The target is a ribbon-helix-helix CopG family protein from Falsochrobactrum ovis.

Target sequence: MTKQLVISMSKDKEATLRRVYVLPQELVDRIVQFQKEKGYPSEVEAVRKLLDEALLYRDSPDTIIKRFTSRLTTLKMPSEVSKDVLVGHPLVTKISFLSNAVQFKVSSGEEYRIYDTGKVQYYNSFAETWTDYDDFPF

Starting minibinder sequence: HLSREEIIDILEDYLMEYADLMLMALFMVLIKKESGSPEYIYKPGYGPLFKRVMGMTADEVMETIRSLSLEELEDLKAIMDSFVKERRAQENQ

Predicted complex (target, then binder):
Amino acid sequence: MTKQLVISMSKDKEATLRRVYVLPQELVDRIVQFQKEKGYPSEVEAVRKLLDEALLYRDSPDTIIKRFTSRLTTLKMPSEVSKDVLVGHPLVTKISFLSNAVQFKVSSGEEYRIYDTGKVQYYNSFAETWTDYDDFPF
Amino acid sequence: HLSREEIIDILEDYLMEYADLMLMALFMVLIKKESGSPEYIYKPGYGPLFKRVMGMTADEVMETIRSLSLEELEDLKAIMDSFVKERRAQENQ
């Protein structure tokens, strides 16, 4: 039986890998409780959300920017990339959608701007201006 | 100068051809509408709105579009004009 009714086409392309982990019973019980509280349809969906969120909290701004610019080489449109990389990211506190760029702020207070060309800037609060984000001289 | 109904017809055609772009453009207009800002600014409090918009059916999108003011319809069309132009340029490469 084939069900080809999917409308959200961009989300169906991800590869999956199978891994087996042996976990303490008490951790599994906590995962199952989280599943029930959030209403996830399966334990594996709850695990995916927990792991993804935990890993996202470990991102540096540079990691977020690199993920964005990597996706931008394929998607070409900053607004489309921001749907995948910025919206819902736990460290991103503000996103401004500009005509040729997206601008975002992170929890640590830094602000970045990424253009449709792949150019990246950060807001230099000392100079009160946007400065190219590339390599620092250190 | 386009009438309200002409704009809605154009947006419906855009939805039928570029649904993914329409969902994003509609979200941008709705956060501007709810915030009262002249800019398209997302904050984490808009997460539920984002999920709701990304899950809309075509009928729900058109119902929402028909509920917008003329100014909001013009905004939505301007965003879609830009998105579609860029998407078509990519398709020609």

All structures and effects on binding described here are computational predictions, not measurements.

The first candidate carries Y42N/P44D and is predicted to bind far worse than the starting design, which remains the reference. In the reference, binder Y42 lies against target V87, I95 and F97 and pairs its backbone with I95, while binder P44 rests on target T93. The candidate cannot be placed reliably on the target. Losing an aromatic ring from a hydrophobic patch is a plausible cause, but the two replacements are not separated.

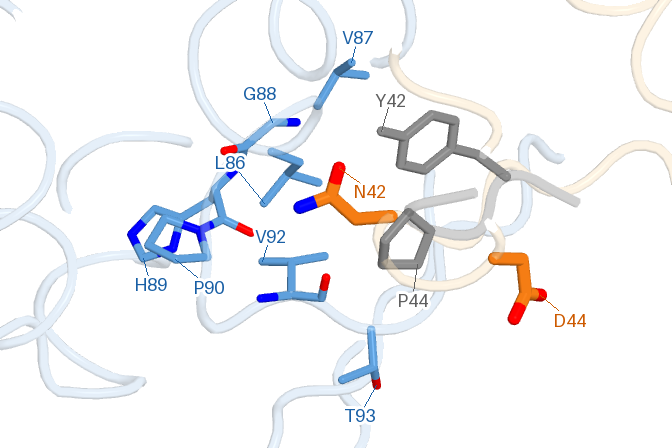
Y42N/P44D overlaid on the reference pose near target V87, G88 and T93, with old side chains in gray, new ones in orange and target residues in blue. Dashes in these pictures mark polar contacts in a single prediction; the text follows the consensus of the predictions, so the two can differ.

The predicted effect of D20Y/I41V/E86L is strongly negative, and the reference stands. Binder D20 originally sits near the like-charged target E80, I41 on the binder's strand meets target K94, and binder E86 lies against target M77. Although removing the acid near E80 looks reasonable chemically, the model finds no dependable binding mode, and the contacts do not identify the cause.

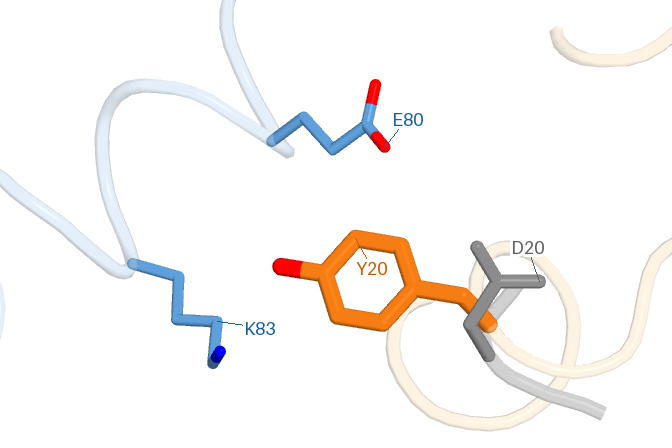
D20Y beside target E80 and K83.

Predicted binding under Y42T/Q90Y is severely impaired, so neither replacement is kept. Binder Q90, in the C-terminal helix, contacts target K76 in the reference, whereas the candidate has no well-defined complex. Threonine suits a strand but cannot cover target V87, I95 and F97 as tyrosine does. A second large loss involving binder Y42 suggests that its ring matters, though Q90Y may contribute.

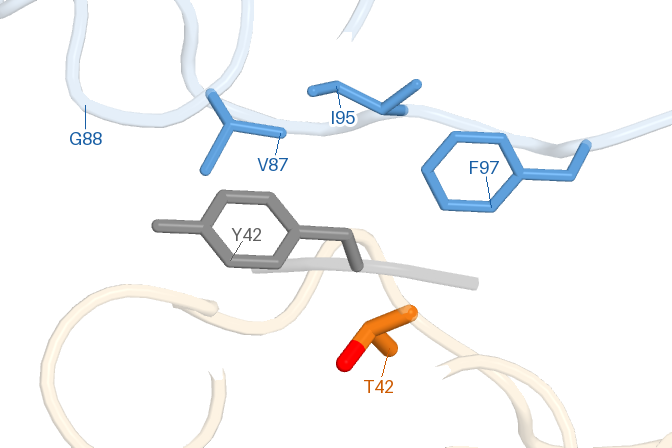
Y42T overlaid on the reference pose, with target V87, G88, I95 and F97.

The L21I/I41E/F50L candidate, set against the reference, is a much weaker binder in the model and is discarded. In the reference, binder L21 contacts target M77 and E80, binder I41 contacts target K94, and binder F50 covers target K83 and V87. A glutamate might have paired with K94, but no credible arrangement emerges to show this. The candidate also gives up hydrophobic surface at binder positions 41 and 50, and either loss could matter.

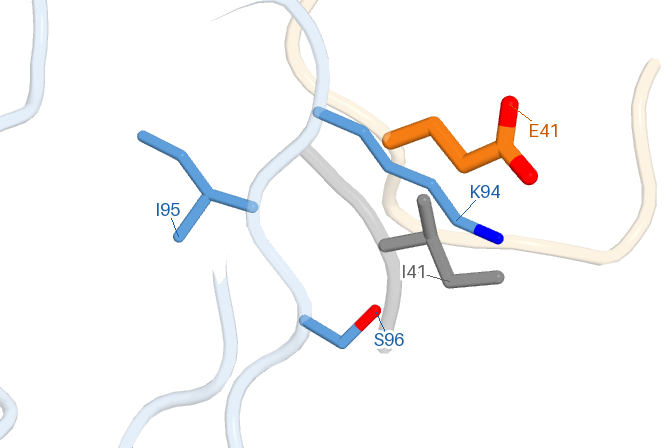
I41E with target K94, I95 and S96.

Taken alone, L21I is predicted to enhance binding, and this candidate becomes the reference. The isoleucine, in the binder's second helix, meets the same target residues as the leucine, M77 and E80. Its different branching may fit them better, but the contacts do not explain the gain. The preceding loss therefore probably comes from I41E, F50L or the combination.

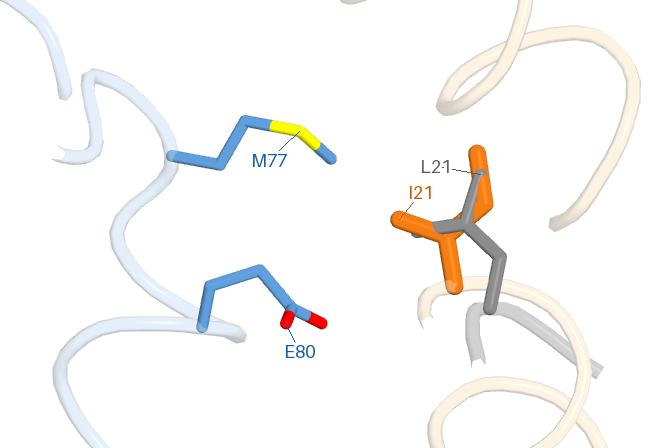
L21I beside target M77 and E80.

The K43E/S82R/E86V candidate is predicted to bind better and takes over as the reference. Binder loop position 43 only grazes target T93 with either charge. Binder R82 reaches target S99, which the serine scarcely met, and V86 replaces an acid against target M77. A nonpolar neighbor should suit that methionine, although the gain cannot be assigned to one replacement.

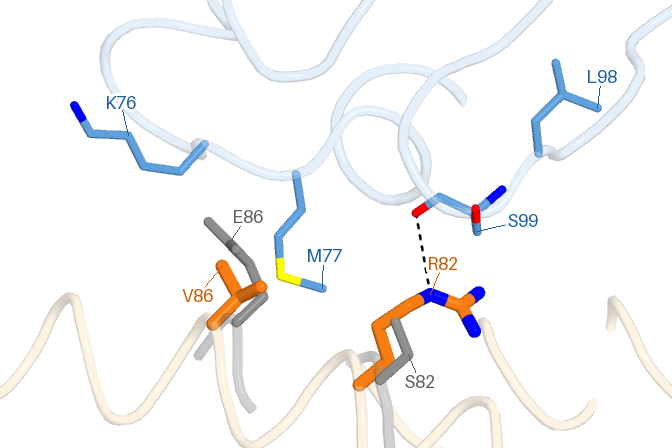
E86V and S82R with target K76, M77, L98 and S99.

The computed effect of V86M is neutral, and valine stays. Both side chains lie against target M77, and the longer methionine finds no further partner. This binder position appears to accept nonpolar residues of different sizes.

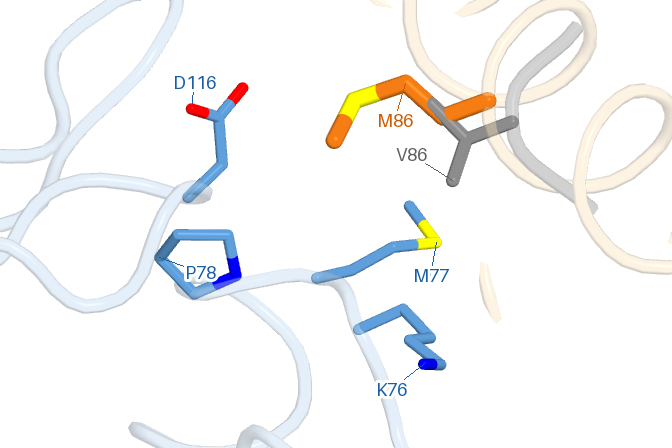
V86M with target K76, M77, P78 and D116.

Under D20N/R82Y, predicted binding is impaired, and the reference is unchanged. Binder N20 removes the like-charge pairing with target E80 but makes no stable contact. Binder Y82 merely skims target S99, N100 and D116, where arginine lay against S99. Elsewhere, binder R87 gains a salt bridge with target E80, while binder I21 loses both M77 and E80. The new ion pair apparently does not offset the looser packing.

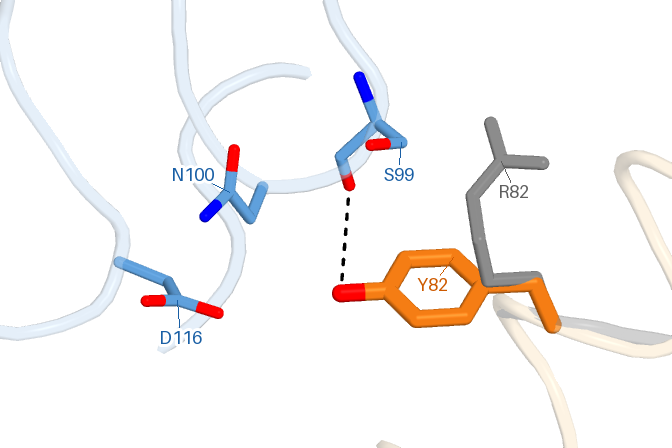
R82Y with target S99, N100 and D116, the earlier binder being overlaid on the new pose.

Compared with the reference, M28F/F50W is expected to be a far weaker binder and is set aside. Binder M28 normally contacts target F97, and binder F50 contacts target K83 and V87. With both enlarged, the position of the binder becomes uncertain. The bulkier rings may crowd the interface or disturb the binder's own helices, but either replacement could be responsible.

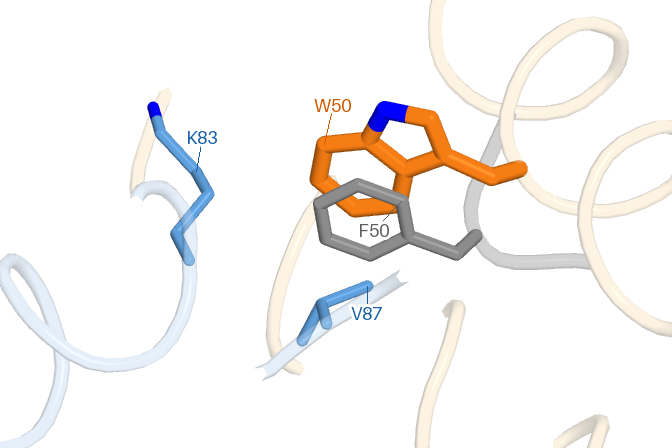
F50W beside target K83 and V87.

For G47L/Q90M, the prediction is enhanced binding, and both replacements enter the reference. Binder G47 has no lasting contact, whereas L47 lies over G88 in a target loop, and binder Y42 now hydrogen bonds to the G88 backbone. Binder M90 gives up the glutamine's hydrogen bond to the target L75 backbone but lies along both L75 and K76. Added nonpolar coverage is a likely explanation, with the share of each site unresolved.

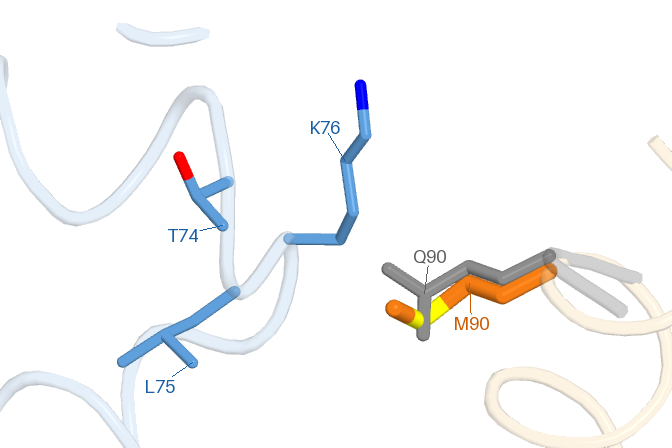
Q90M with target T74, L75 and K76.

The I21L/V86A/M90R candidate shows no clear gain or loss in predicted binding and is not adopted. Binder L21 draws back from target M77 and E80, while A86 still reaches M77. Binder R90 keeps the contacts with target L75 and K76, hydrogen bonds to the L75 backbone and forms a salt bridge with target E80, as binder R87 now also does. Binder M54 loses target K83. The polar gains may balance the lost packing, including the reversal of L21I.

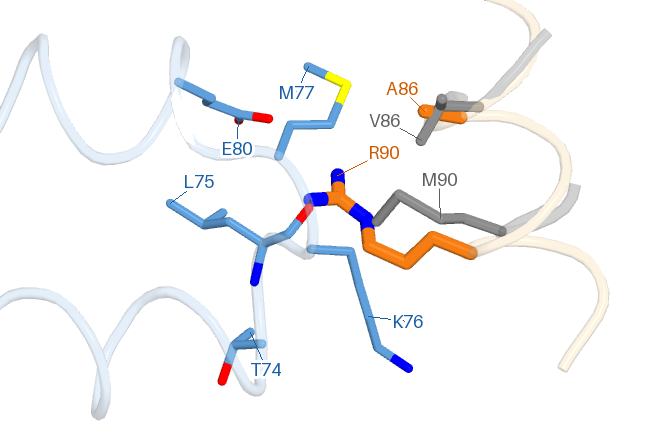
M90R and V86A with target T74, L75, K76, M77 and E80.

The modelled effect of Y40V/P44D/L47M is negative, and the reference is retained. Like the tyrosine, binder V40 contacts target F97 and pairs with its backbone. Binder D44 leaves target T93 and only brushes V92, and M47 shifts from target G88 to V87. Binder I31 and Y42 both lose F97, and Y42 also loses its hydrogen bond to G88. The backbone pairing thus survives, and thinner coverage of F97 may account for the decline.

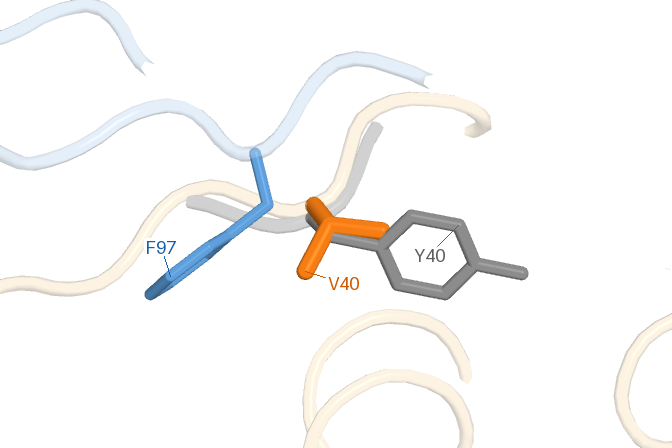
Y40V beside target F97.

Predicted binding under L47F/R87I/M90L is preserved, leaving the reference in place. Binder F47 covers target V87 as well as G88. Binder I87 settles against target M77, where the arginine had only marginal contact with M77 and E80. Binder L90 keeps target K76 but loses L75, and binder D20 no longer sits close to target E80. These exchanges may cancel, or the positions may simply be tolerant.

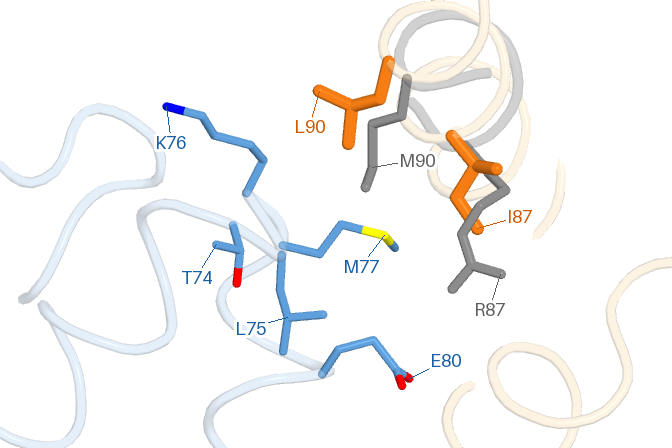
M90L and R87I with target T74, L75, K76, M77 and E80.

The E43T/L47R candidate is a roughly equivalent binder in the model and is not carried forward. Binder T43 stays as peripheral to target T93 as the glutamate. Binder R47 still lies over target G88, perhaps through the nonpolar part of its side chain, although the hydrogen bond from binder Y42 to G88 disappears. Neither that bond nor a strictly hydrophobic residue at binder position 47 seems essential.

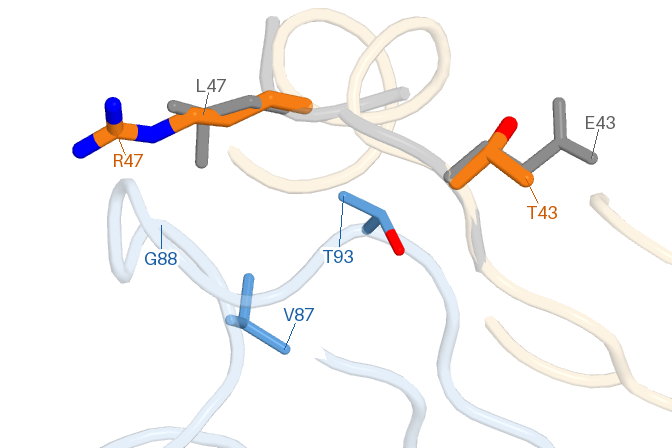
L47R and E43T with target V87, G88 and T93.

The replacement R82S is predicted to do essentially nothing to binding, and arginine is retained. Binder R82 lies against target S99 and hydrogen bonds to its backbone, whereas the serine has no persistent contact. This interaction therefore appears dispensable. By inference, the gain from K43E/S82R/E86V may owe more to E86V, although that replacement is not tested alone.

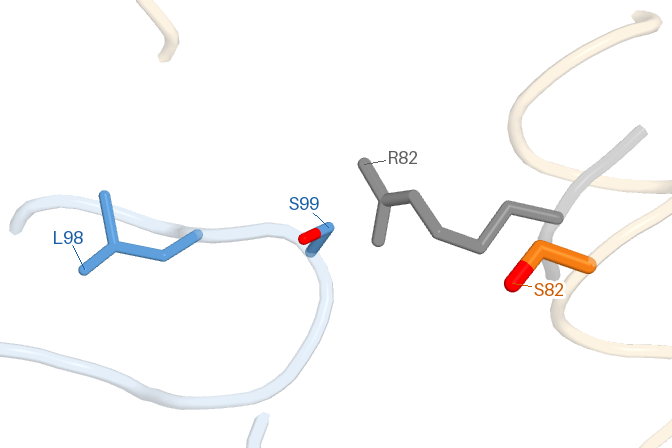
R82S with target L98 and S99.

The D20Y/I31E/R82T candidate is predicted to bind far worse and is dropped. In the reference, binder D20 is near target E80, I31 touches target F97, and R82 engages target S99. No reliable complex is obtained for the candidate. Since binder position 82 tolerates serine, suspicion falls on I31E, which puts a charge beside the F97 ring, and on D20Y, which also appears in an earlier large loss.

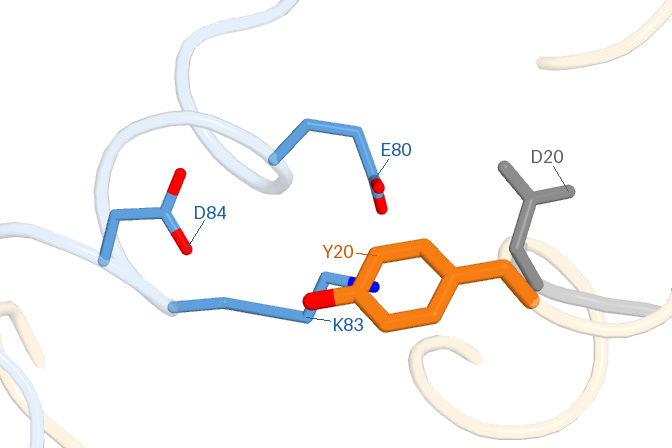
D20Y overlaid on the reference pose, with target E80, K83 and D84.

The predicted effect of I41M is neutral, so isoleucine remains. Either side chain extends from the binder's strand to target K94, presumably against the lysine's aliphatic portion. This site appears to accept a branched or an unbranched nonpolar residue.

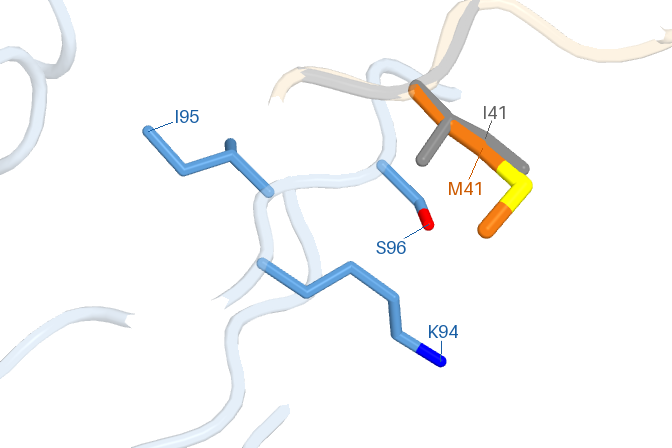
I41M with target K94, I95 and S96.

The best design overall carries L21I/K43E/G47L/S82R/E86V/Q90M. It has a confidently modelled interface and is predicted to bind far better than the starting design.

Final sequence: HLSREEIIDILEDYLMEYADIMLMALFMVLIKKESGSPEYIYEPGYLPLFKRVMGMTADEVMETIRSLSLEELEDLKAIMDRFVKVRRAMENQ

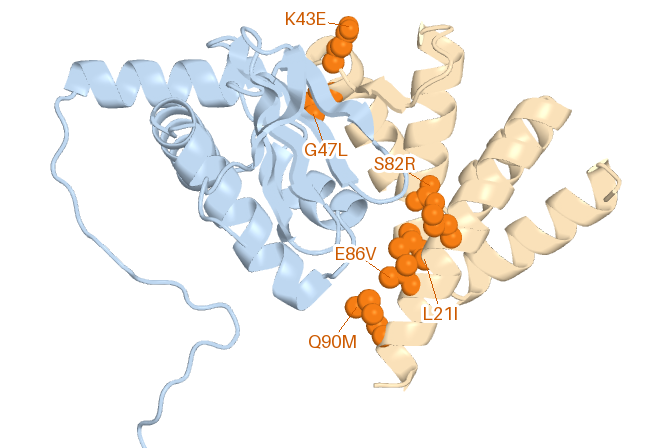
The final complex, with the target in pale blue, the binder in pale orange and side chains that differ from the start as orange spheres.

For this target, the predictions favor a binder strand that pairs with target I95 and F97, surrounded by hydrophobic side chains. Binder M24, M28, I31, Y40 and Y42 gather around target F97, with Y42 also covering V87 and I95. Binder F50 lies against target V87 and K83, and M24 and M54 also meet K83. The aromatic residues at binder positions 40, 42 and 50 are best retained, and position 41 suits isoleucine or methionine against target K94.

A second patch centers on target M77, contacted by binder I21, F83 and V86. Isoleucine is preferred to leucine at binder position 21, the only gain traced to a single replacement, while position 86 accepts nonpolar residues of varied size. At the margins, the predictions favor side chains that reach target G88 from binder position 47 and target L75 and K76 from position 90. Leucine and methionine serve there, with some alternatives tolerated. Binder positions 43 and 82 appear less important.

The predictions argue against small polar residues at binder position 42, acids at 31, 41 or 44, tyrosine at 20, extra bulk at 28, and either leucine or tryptophan at 50. Each of these occurs only alongside other replacements, so the individual warnings are provisional. Candidates that add salt bridges to target E80 or relieve the like charge beside it show no net predicted benefit, and such changes should not come at the expense of hydrophobic packing.